Student: The target is a DUF3223 domain-containing protein from Pseudomonadota: MAKKVTVKSGTVYTTLGAAQAYFDALREGTAIEGKLSDPDRSDVLDIYHRYCQLDSWAGEVKDTVDVVAVWDNRQRGRGQYAQTKTFAVVSESGERSIFSIGKALAKIAV

The starting antibody Fv is: VH: DVQLKQSGSSLVQPSQSLSVTCTVSGFSLSSSSVHWVRQSPGKGLEWLGVIYSRGETEYNAAFISRLSITKDNSKSQVFFKMNSLQARDTAIYYCAREVPRSFGDSEIVYWGQGTSVTVSS VL: DIQVTQTPSSLSASLGGKVTITCKTSQDIDFTLAWYQHKPGKGPRLLIHYASNLEPGIPSRFSGSGSGRDYSFSISNLEPEDIATYYCLQDFAGYTFGGGTKLEIK

Predicted structure:
Amino acid sequence: MAKKVTVKSGTVYTTLGAAQAYFDALREGTAIEGKLSDPDRSDVLDIYHRYCQLDSWAGEVKDTVDVVAVWDNRQRGRGQYAQTKTFAVVSESGERSIFSIGKALAKIAV
Amino acid sequence: DVQLKQSGSSLVQPSQSLSVTCTVSGFSLSSSSVHWVRQSPGKGLEWLGVIYSRGETEYNAAFISRLSITKDNSKSQVFFKMNSLQARDTAIYYCAREVPRSFGDSEIVYWGQGTSVTVSS
Amino acid sequence: DIQVTQTPSSLSASLGGKVTITCKTSQDIDFTLAWYQHKPGKGPRLLIHYASNLEPGIPSRFSGSGSGRDYSFSISNLEPEDIATYYCLQDFAGYTFGGGTKLEIK
Repeated sequence: MAKKVTVKSGTVYTTLGAAQAYFDALREGTAIEGKLSDPDRSDVLDIYHRYCQLDSWAGEVKDTVDVVAVWDNRQRGRGQYAQTKTFAVVSESGERSIFSIGKALAKIAV
Repeated sequence: DVQLKQSGSSLVQPSQSLSVTCTVSGFSLSSSSVHWVRQSPGKGLEWLGVIYSRGETEYNAAFISRLSITKDNSKSQVFFKMNSLQARDTAIYYCAREVPRSFGDSEIVYWGQGTSVTVSS
Repeated sequence: DIQVTQTPSSLSASLGGKVTITCKTSQDIDFTLAWYQHKPGKGPRLLIHYASNLEPGIPSRFSGSGSGRDYSFSISNLEPEDIATYYCLQDFAGYTFGGGTKLEIK
């Protein structure tokens, strides 16, 4: 039986691939430093916190209010960078946390 | 120091169950996930499942019908049970701790010593 | 369900030489791949995470690279202690080890 993803807005993705396809398209369609609007913003914030709740992990940003698209410029070896678009959650104080929406969806699928 | 200590080796008859206890120290089960992995001669390393810090589990689909992972946070113990063992289940079974990296990323880093399980044919 | 194909299944190489092992995945995994060394009688040892990031204490002669569905792992200046079986692990969606590569030094 394929795992499903349910998001805060009430949408049910009957497969993980369907959820990943939607949010991948959402990410790629969002301009750098562009903010998500509801219901997508609320859905992505909910996904982020559900992902973080599986483990009580360091790096969870609390009091999140926005989601923005940013470049993920993490170094991939000496002097190498992978410039990929990713989502970041943004707190009330402006603190940001980059995360993989695809990996987060995979962790919350049931 | 992080340690995962496993119960000792087992000889199991076909169709019987395997139980392995992983006792951890140097970290809390309420804040870390623990994985189970086996190494068999024919397949190398094979991921079996995980119990997350909050108690939810995820299993490899090939094993979900006969695998149960539970824990007792107050005793620092994780319990692995697999039913209906056959000869192909002869392997070394490991528990392992997933460790945080940045951005919610994590990696399986600390491993138990392994529990050698032989299923008599 | 992400499939991982690791090649080759075995290698034989000379001391001081270089070997390369590859893992291919059935979908993009966004660098979410680790490399492990496994020796008999011990638990696996994490060498590299996030495709290319060397773990603390691991010699720089170990390296990893790749993106998307194609990842490579190399050992240069081979030493006797490198005799082991090597595995990749994807953890983008679920957890899948590659089939392993047994390295022998001739």

Tutor: Every structure and every effect on binding here is a computed prediction, not a measurement.

Student: The first candidate is H:P100K/L:F92Y, numbering sequentially along the heavy (H:) and light (L:) chains and leaving target residues unprefixed. H:P100 in CDR-H3 rests against W57, and L:F92 in CDR-L3 against G102 and K103. Suppose I claim it binds better than the start. Agree or disagree?

Tutor: Agree, it is predicted to bind better, and it becomes the parent. H:K100 keeps the W57 contact and adds a salt bridge to D55, while L:Y92 keeps the same neighbours. The H:G104 backbone gains a hydrogen bond to K103, though L:D91 loses its salt bridge there. The lysine plausibly offsets repulsion between D55 and nearby H:E98, but neither swap is tested alone.

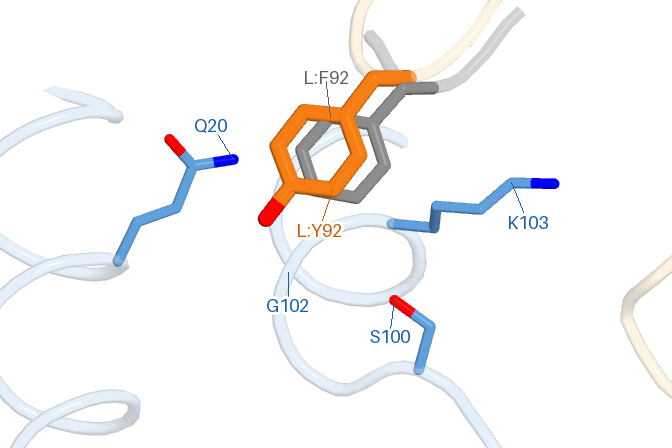
L:F92Y beside Q20, S100, G102 and K103, with the old side chain gray, the new one orange and target residues blue. The close-ups each come from a single predicted structure, whose polar contacts are dashed; the text counts only contacts that most of the models share.

Student: H:G104 in CDR-H3 now has that backbone bond to K103. How would you rate H:G104S?

Tutor: Most likely neutral for predicted binding, so the parent stays. Serine loses the bond and only grazes S100 and K103. H:K100 gains a hydrogen bond to Y51 but nears the positive K103, so gains and losses may cancel.

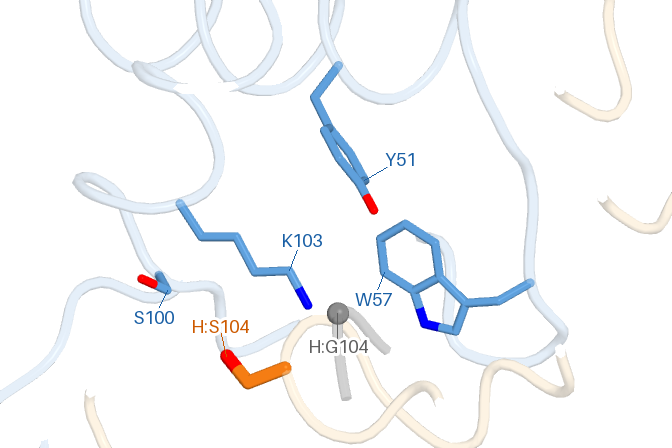
H:G104S with target Y51, W57, S100 and K103.

Student: H:Y52 in CDR-H2 touches L54, D55 and K107, hydrogen-bonding to the last, and H:S106 in CDR-H3 lies against W57. Might H:Y52F/H:S106R bind more poorly?

Tutor: Yes, poorer binding is expected. Phenylalanine lacks the hydroxyl for the K107 bond and also leaves L54. Arginine trades the W57 contact for a salt bridge to D55, which may add little with H:K100 already there. Either swap could be responsible.

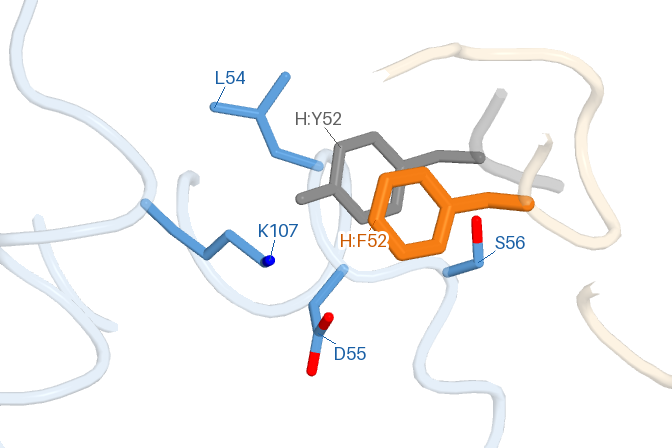
H:Y52F with target L54, D55, S56 and K107.

Student: Back to H:G104 and its backbone bond to K103. Is binding up, down or flat after H:G104I?

Tutor: Flat, as modelled, so glycine stays. Isoleucine gives up that bond and settles against R74, I98, F99 and S100. The added packing may roughly repay the loss in this parent.

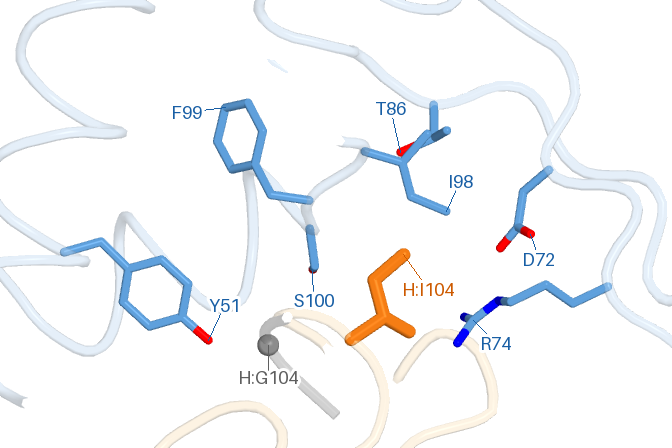
H:G104I with target Y51, R74, I98, F99 and S100.

Student: L:N53 in CDR-L2 only brushes R76 and G77, while L:Y92 sits against G102 and K103. Would L:N53H/L:Y92W lose grip on the target?

Tutor: Yes, its predicted grip loosens. Yet histidine contacts Q75 and hydrogen-bonds to its backbone, tryptophan adds Q20 to the existing neighbours, and L:D91 regains its salt bridge with K103. These contacts don't explain the decline, and the two swaps can't be separated.

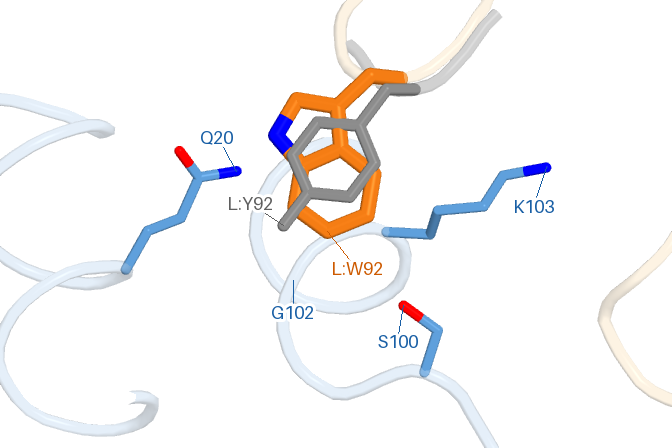
L:Y92W with target Q20, S100, G102 and K103.

Student: H:S33 in CDR-H1 hydrogen-bonds to D55, and H:Y52 touches L54 and D55 and bonds to K107. Where does H:S33N/H:Y52N belong: stronger binder, weaker binder or no change?

Tutor: No change is predicted, and neither swap is kept. H:N33 still bonds to D55, while H:N52 replaces the ring's contacts with a hydrogen bond to the L54 backbone. The tyrosine thus seems dispensable when other polar contacts can compensate.

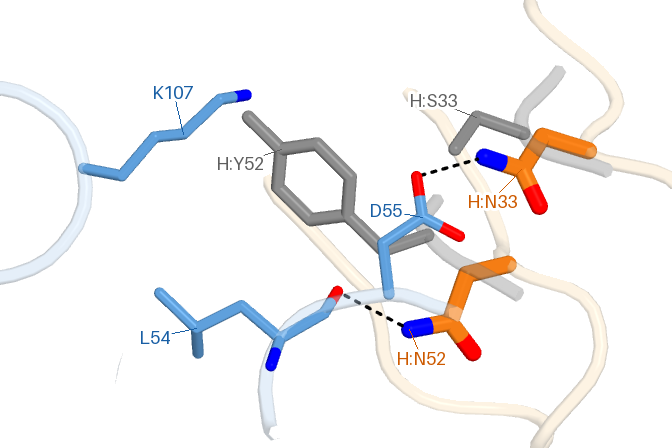
H:S33N/H:Y52N with target L54, D55 and K107.

Student: H:R101 in CDR-H3 makes no lasting contact with the target. Say I claim H:R101Y binds better than the parent. Do you agree?

Tutor: I agree, the computed binding improves, and this becomes the parent. Tyrosine makes no lasting contact either, so the contacts offer no explanation. An effect on the loop's shape or charge is possible, but that is conjecture.

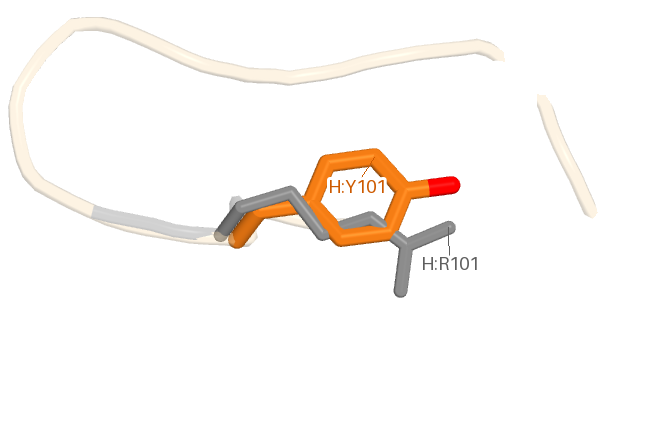
H:R101Y, with no target residue close enough to be drawn.

Student: Next door, H:S102 just skims W57 and R74. What is your rating of H:S102E?

Tutor: Probably neutral, by the prediction, so serine stays. Glutamate forms a salt bridge with R74, but the attraction may only cover the cost of shedding water and fixing two flexible side chains.

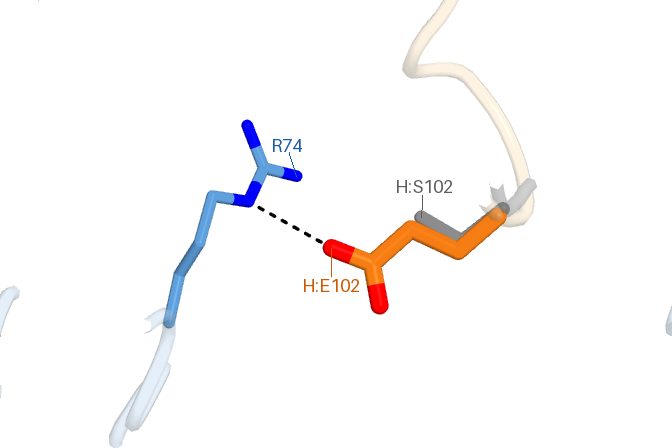
H:S102E with target R74.

Student: In this parent, H:F103 in CDR-H3 nestles among Y48, Y51, C52, W57, E60 and F99. Should I expect H:F103Q to bind more poorly?

Tutor: Yes, far poorer binding is expected. Glutamine leaves that cluster to hydrogen-bond with R74, and the binder shifts on the target. H:D105 gains a salt bridge to R74, but the bonds from H:K100 to the S56 backbone and from H:G104 to K103 disappear. The phenyl ring probably anchors the loop in a largely aromatic pocket that suits a polar amide badly.

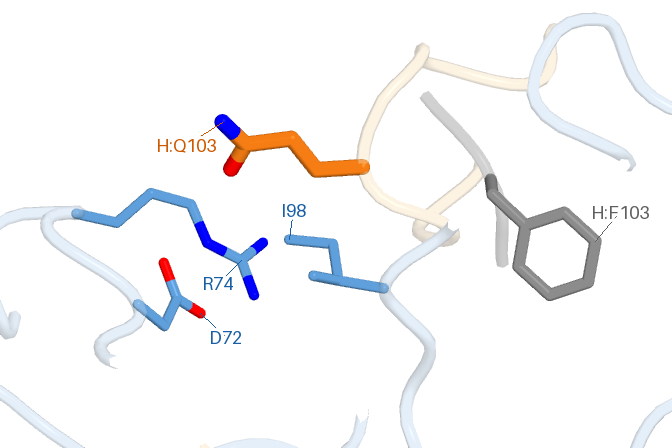
H:F103Q with target D72, R74 and I98, the old binder laid onto the new pose.

Student: H:G104 still bonds to K103 through its backbone, but the parent now carries H:Y101. Up, down or flat after H:G104I this time?

Tutor: Far down, in the prediction. Isoleucine again trades that bond for contacts with R74, F99 and S100. Now, though, H:K100 loses its bond to S56 and H:S106 comes off W57. Since the same swap is neutral in the earlier parent, the loop with H:Y101 may be less able to accommodate bulk here.

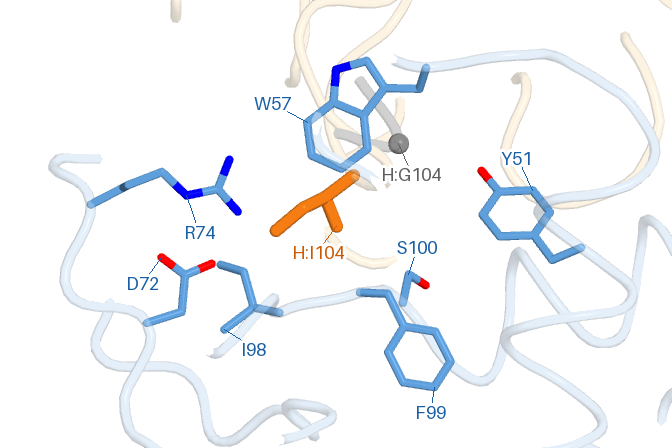
H:G104I with target Y51, W57, R74, F99 and S100.

Student: L:F31 in CDR-L1 hardly reaches R76. Would L:F31Y loosen the binder's grip?

Tutor: No, the modelled grip stays about the same, and the parent stands. Tyrosine leans more fully on R76, as does L:N53, but contact with that flexible loop arginine seems to be worth little.

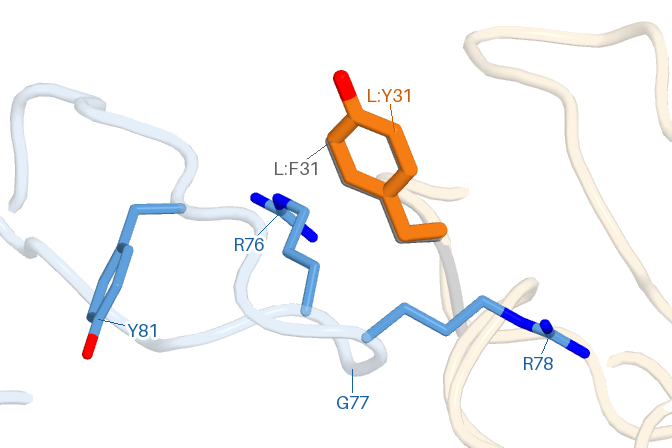
L:F31Y with target R76, G77, R78 and Y81.

Student: H:S102E/H:F103Q changes both the serine skimming W57 and R74 and the ring in the aromatic pocket. Is this candidate stronger, weaker or unchanged?

Tutor: A weaker binder is predicted. The binder shifts again, with glutamine against R74 and glutamate finding no stable partner. The salt bridge seen with H:S102E alone is absent. Given the two single swaps, losing the ring is the likely cause.

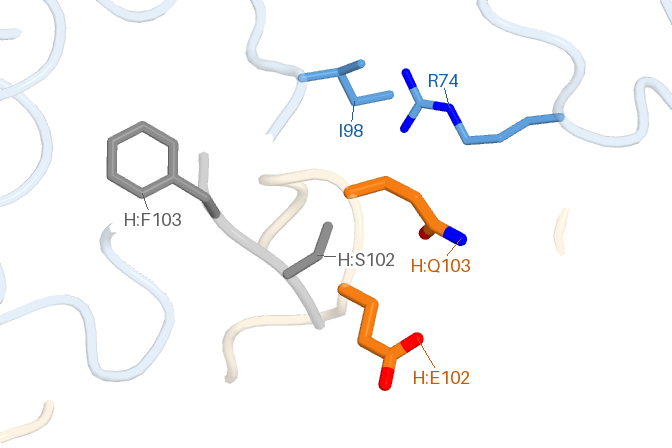
H:S102E/H:F103Q with target R74 and I98, the old binder laid onto the new pose.

Student: H:S53 in CDR-H2 hydrogen-bonds to D55 and the S56 backbone, and H:F103 fills its pocket. The claim is that H:S53G/H:F103D beats the parent. Agree or disagree?

Tutor: Disagree; it is computed to bind far worse. Glycine bonds through its backbone to L54 and D55, while aspartate abandons the pocket for R74. H:K100 also loses its S56 bond. The missing ring would fit the other H:F103 results, though H:S53G may contribute.

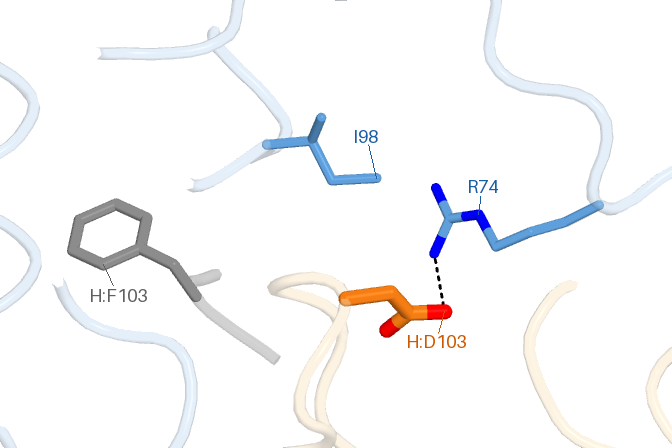
H:F103D with target R74 and I98, the old binder laid onto the new pose.

Student: How do you rate H:G104T, at the glycine whose backbone bonds to K103?

Tutor: Most likely harmful to predicted binding. Threonine keeps that bond and touches F99, so the bond alone is not enough. As with isoleucine in this parent, H:K100 loses its S56 bond and H:S106 leaves W57, suggesting that a branched side chain here disturbs the rest of the H:Y101 loop.

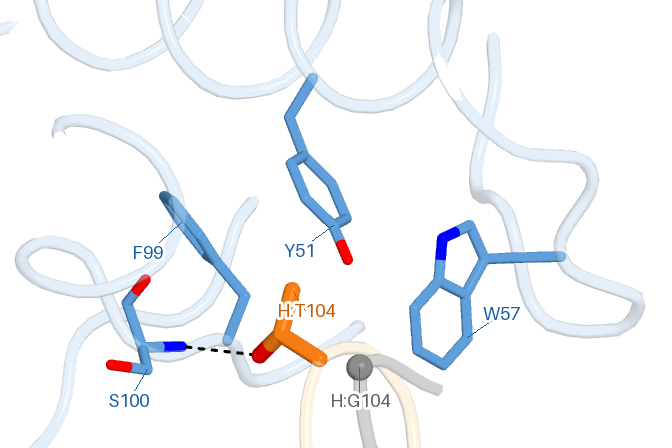
H:G104T with target Y51, W57, F99 and S100.

Student: H:D105 in CDR-H3 has only a glancing contact with W57. Might H:D105L bind more poorly?

Tutor: No, similar binding is expected, and the swap is not kept. Leucine merely brushes W57 and K103, while L:Q27 gains a hydrogen bond to Q20. Neither side chain at this position appears to carry much of the interface.

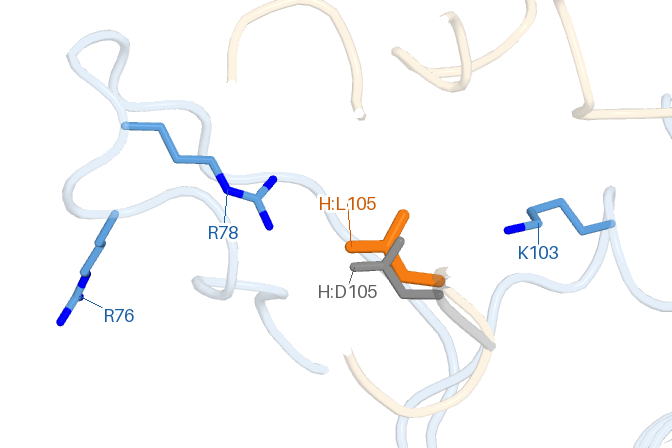
H:D105L with target R76, R78 and K103.

Student: Which design comes out best overall?

Tutor: The one carrying H:P100K/H:R101Y/L:F92Y, which is predicted to bind far better than the start and has a confidently modelled interface: VH: DVQLKQSGSSLVQPSQSLSVTCTVSGFSLSSSSVHWVRQSPGKGLEWLGVIYSRGETEYNAAFISRLSITKDNSKSQVFFKMNSLQARDTAIYYCAREVKYSFGDSEIVYWGQGTSVTVSS VL: DIQVTQTPSSLSASLGGKVTITCKTSQDIDFTLAWYQHKPGKGPRLLIHYASNLEPGIPSRFSGSGSGRDYSFSISNLEPEDIATYYCLQDYAGYTFGGGTKLEIK

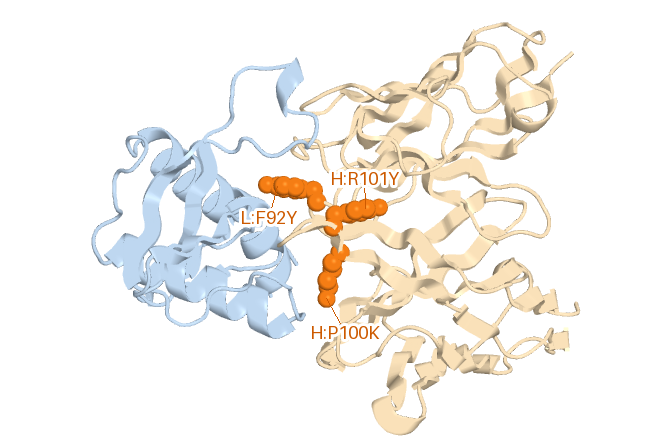
The final complex, with the target pale blue, the binder pale orange and side chains that differ from the start as orange spheres.

Student: So what does this target want from a binder?

Tutor: Most clearly, the predictions favor an aromatic ring at H:F103, among Y48, Y51, W57 and F99. They also favor a positive H:K100 reaching D55 and W57, together with L:Y92 against G102 and K103, though those two share their credit. Tyrosine at H:101 helps without a lasting contact, and alongside it glycine is preferred at H:104.

Around that core, the model places small hydrogen-bonding side chains, H:S33 and H:S53, at D55, while H:Y52, L:Y95 and the acidic H:E58 meet K107.

The predictions argue against polar or acidic replacements for H:F103, branched residues at H:104 once H:Y101 is present, and the pairs H:Y52F/H:S106R and L:N53H/L:Y92W. Extra contacts with R74 or R76 bring no clear predicted gain.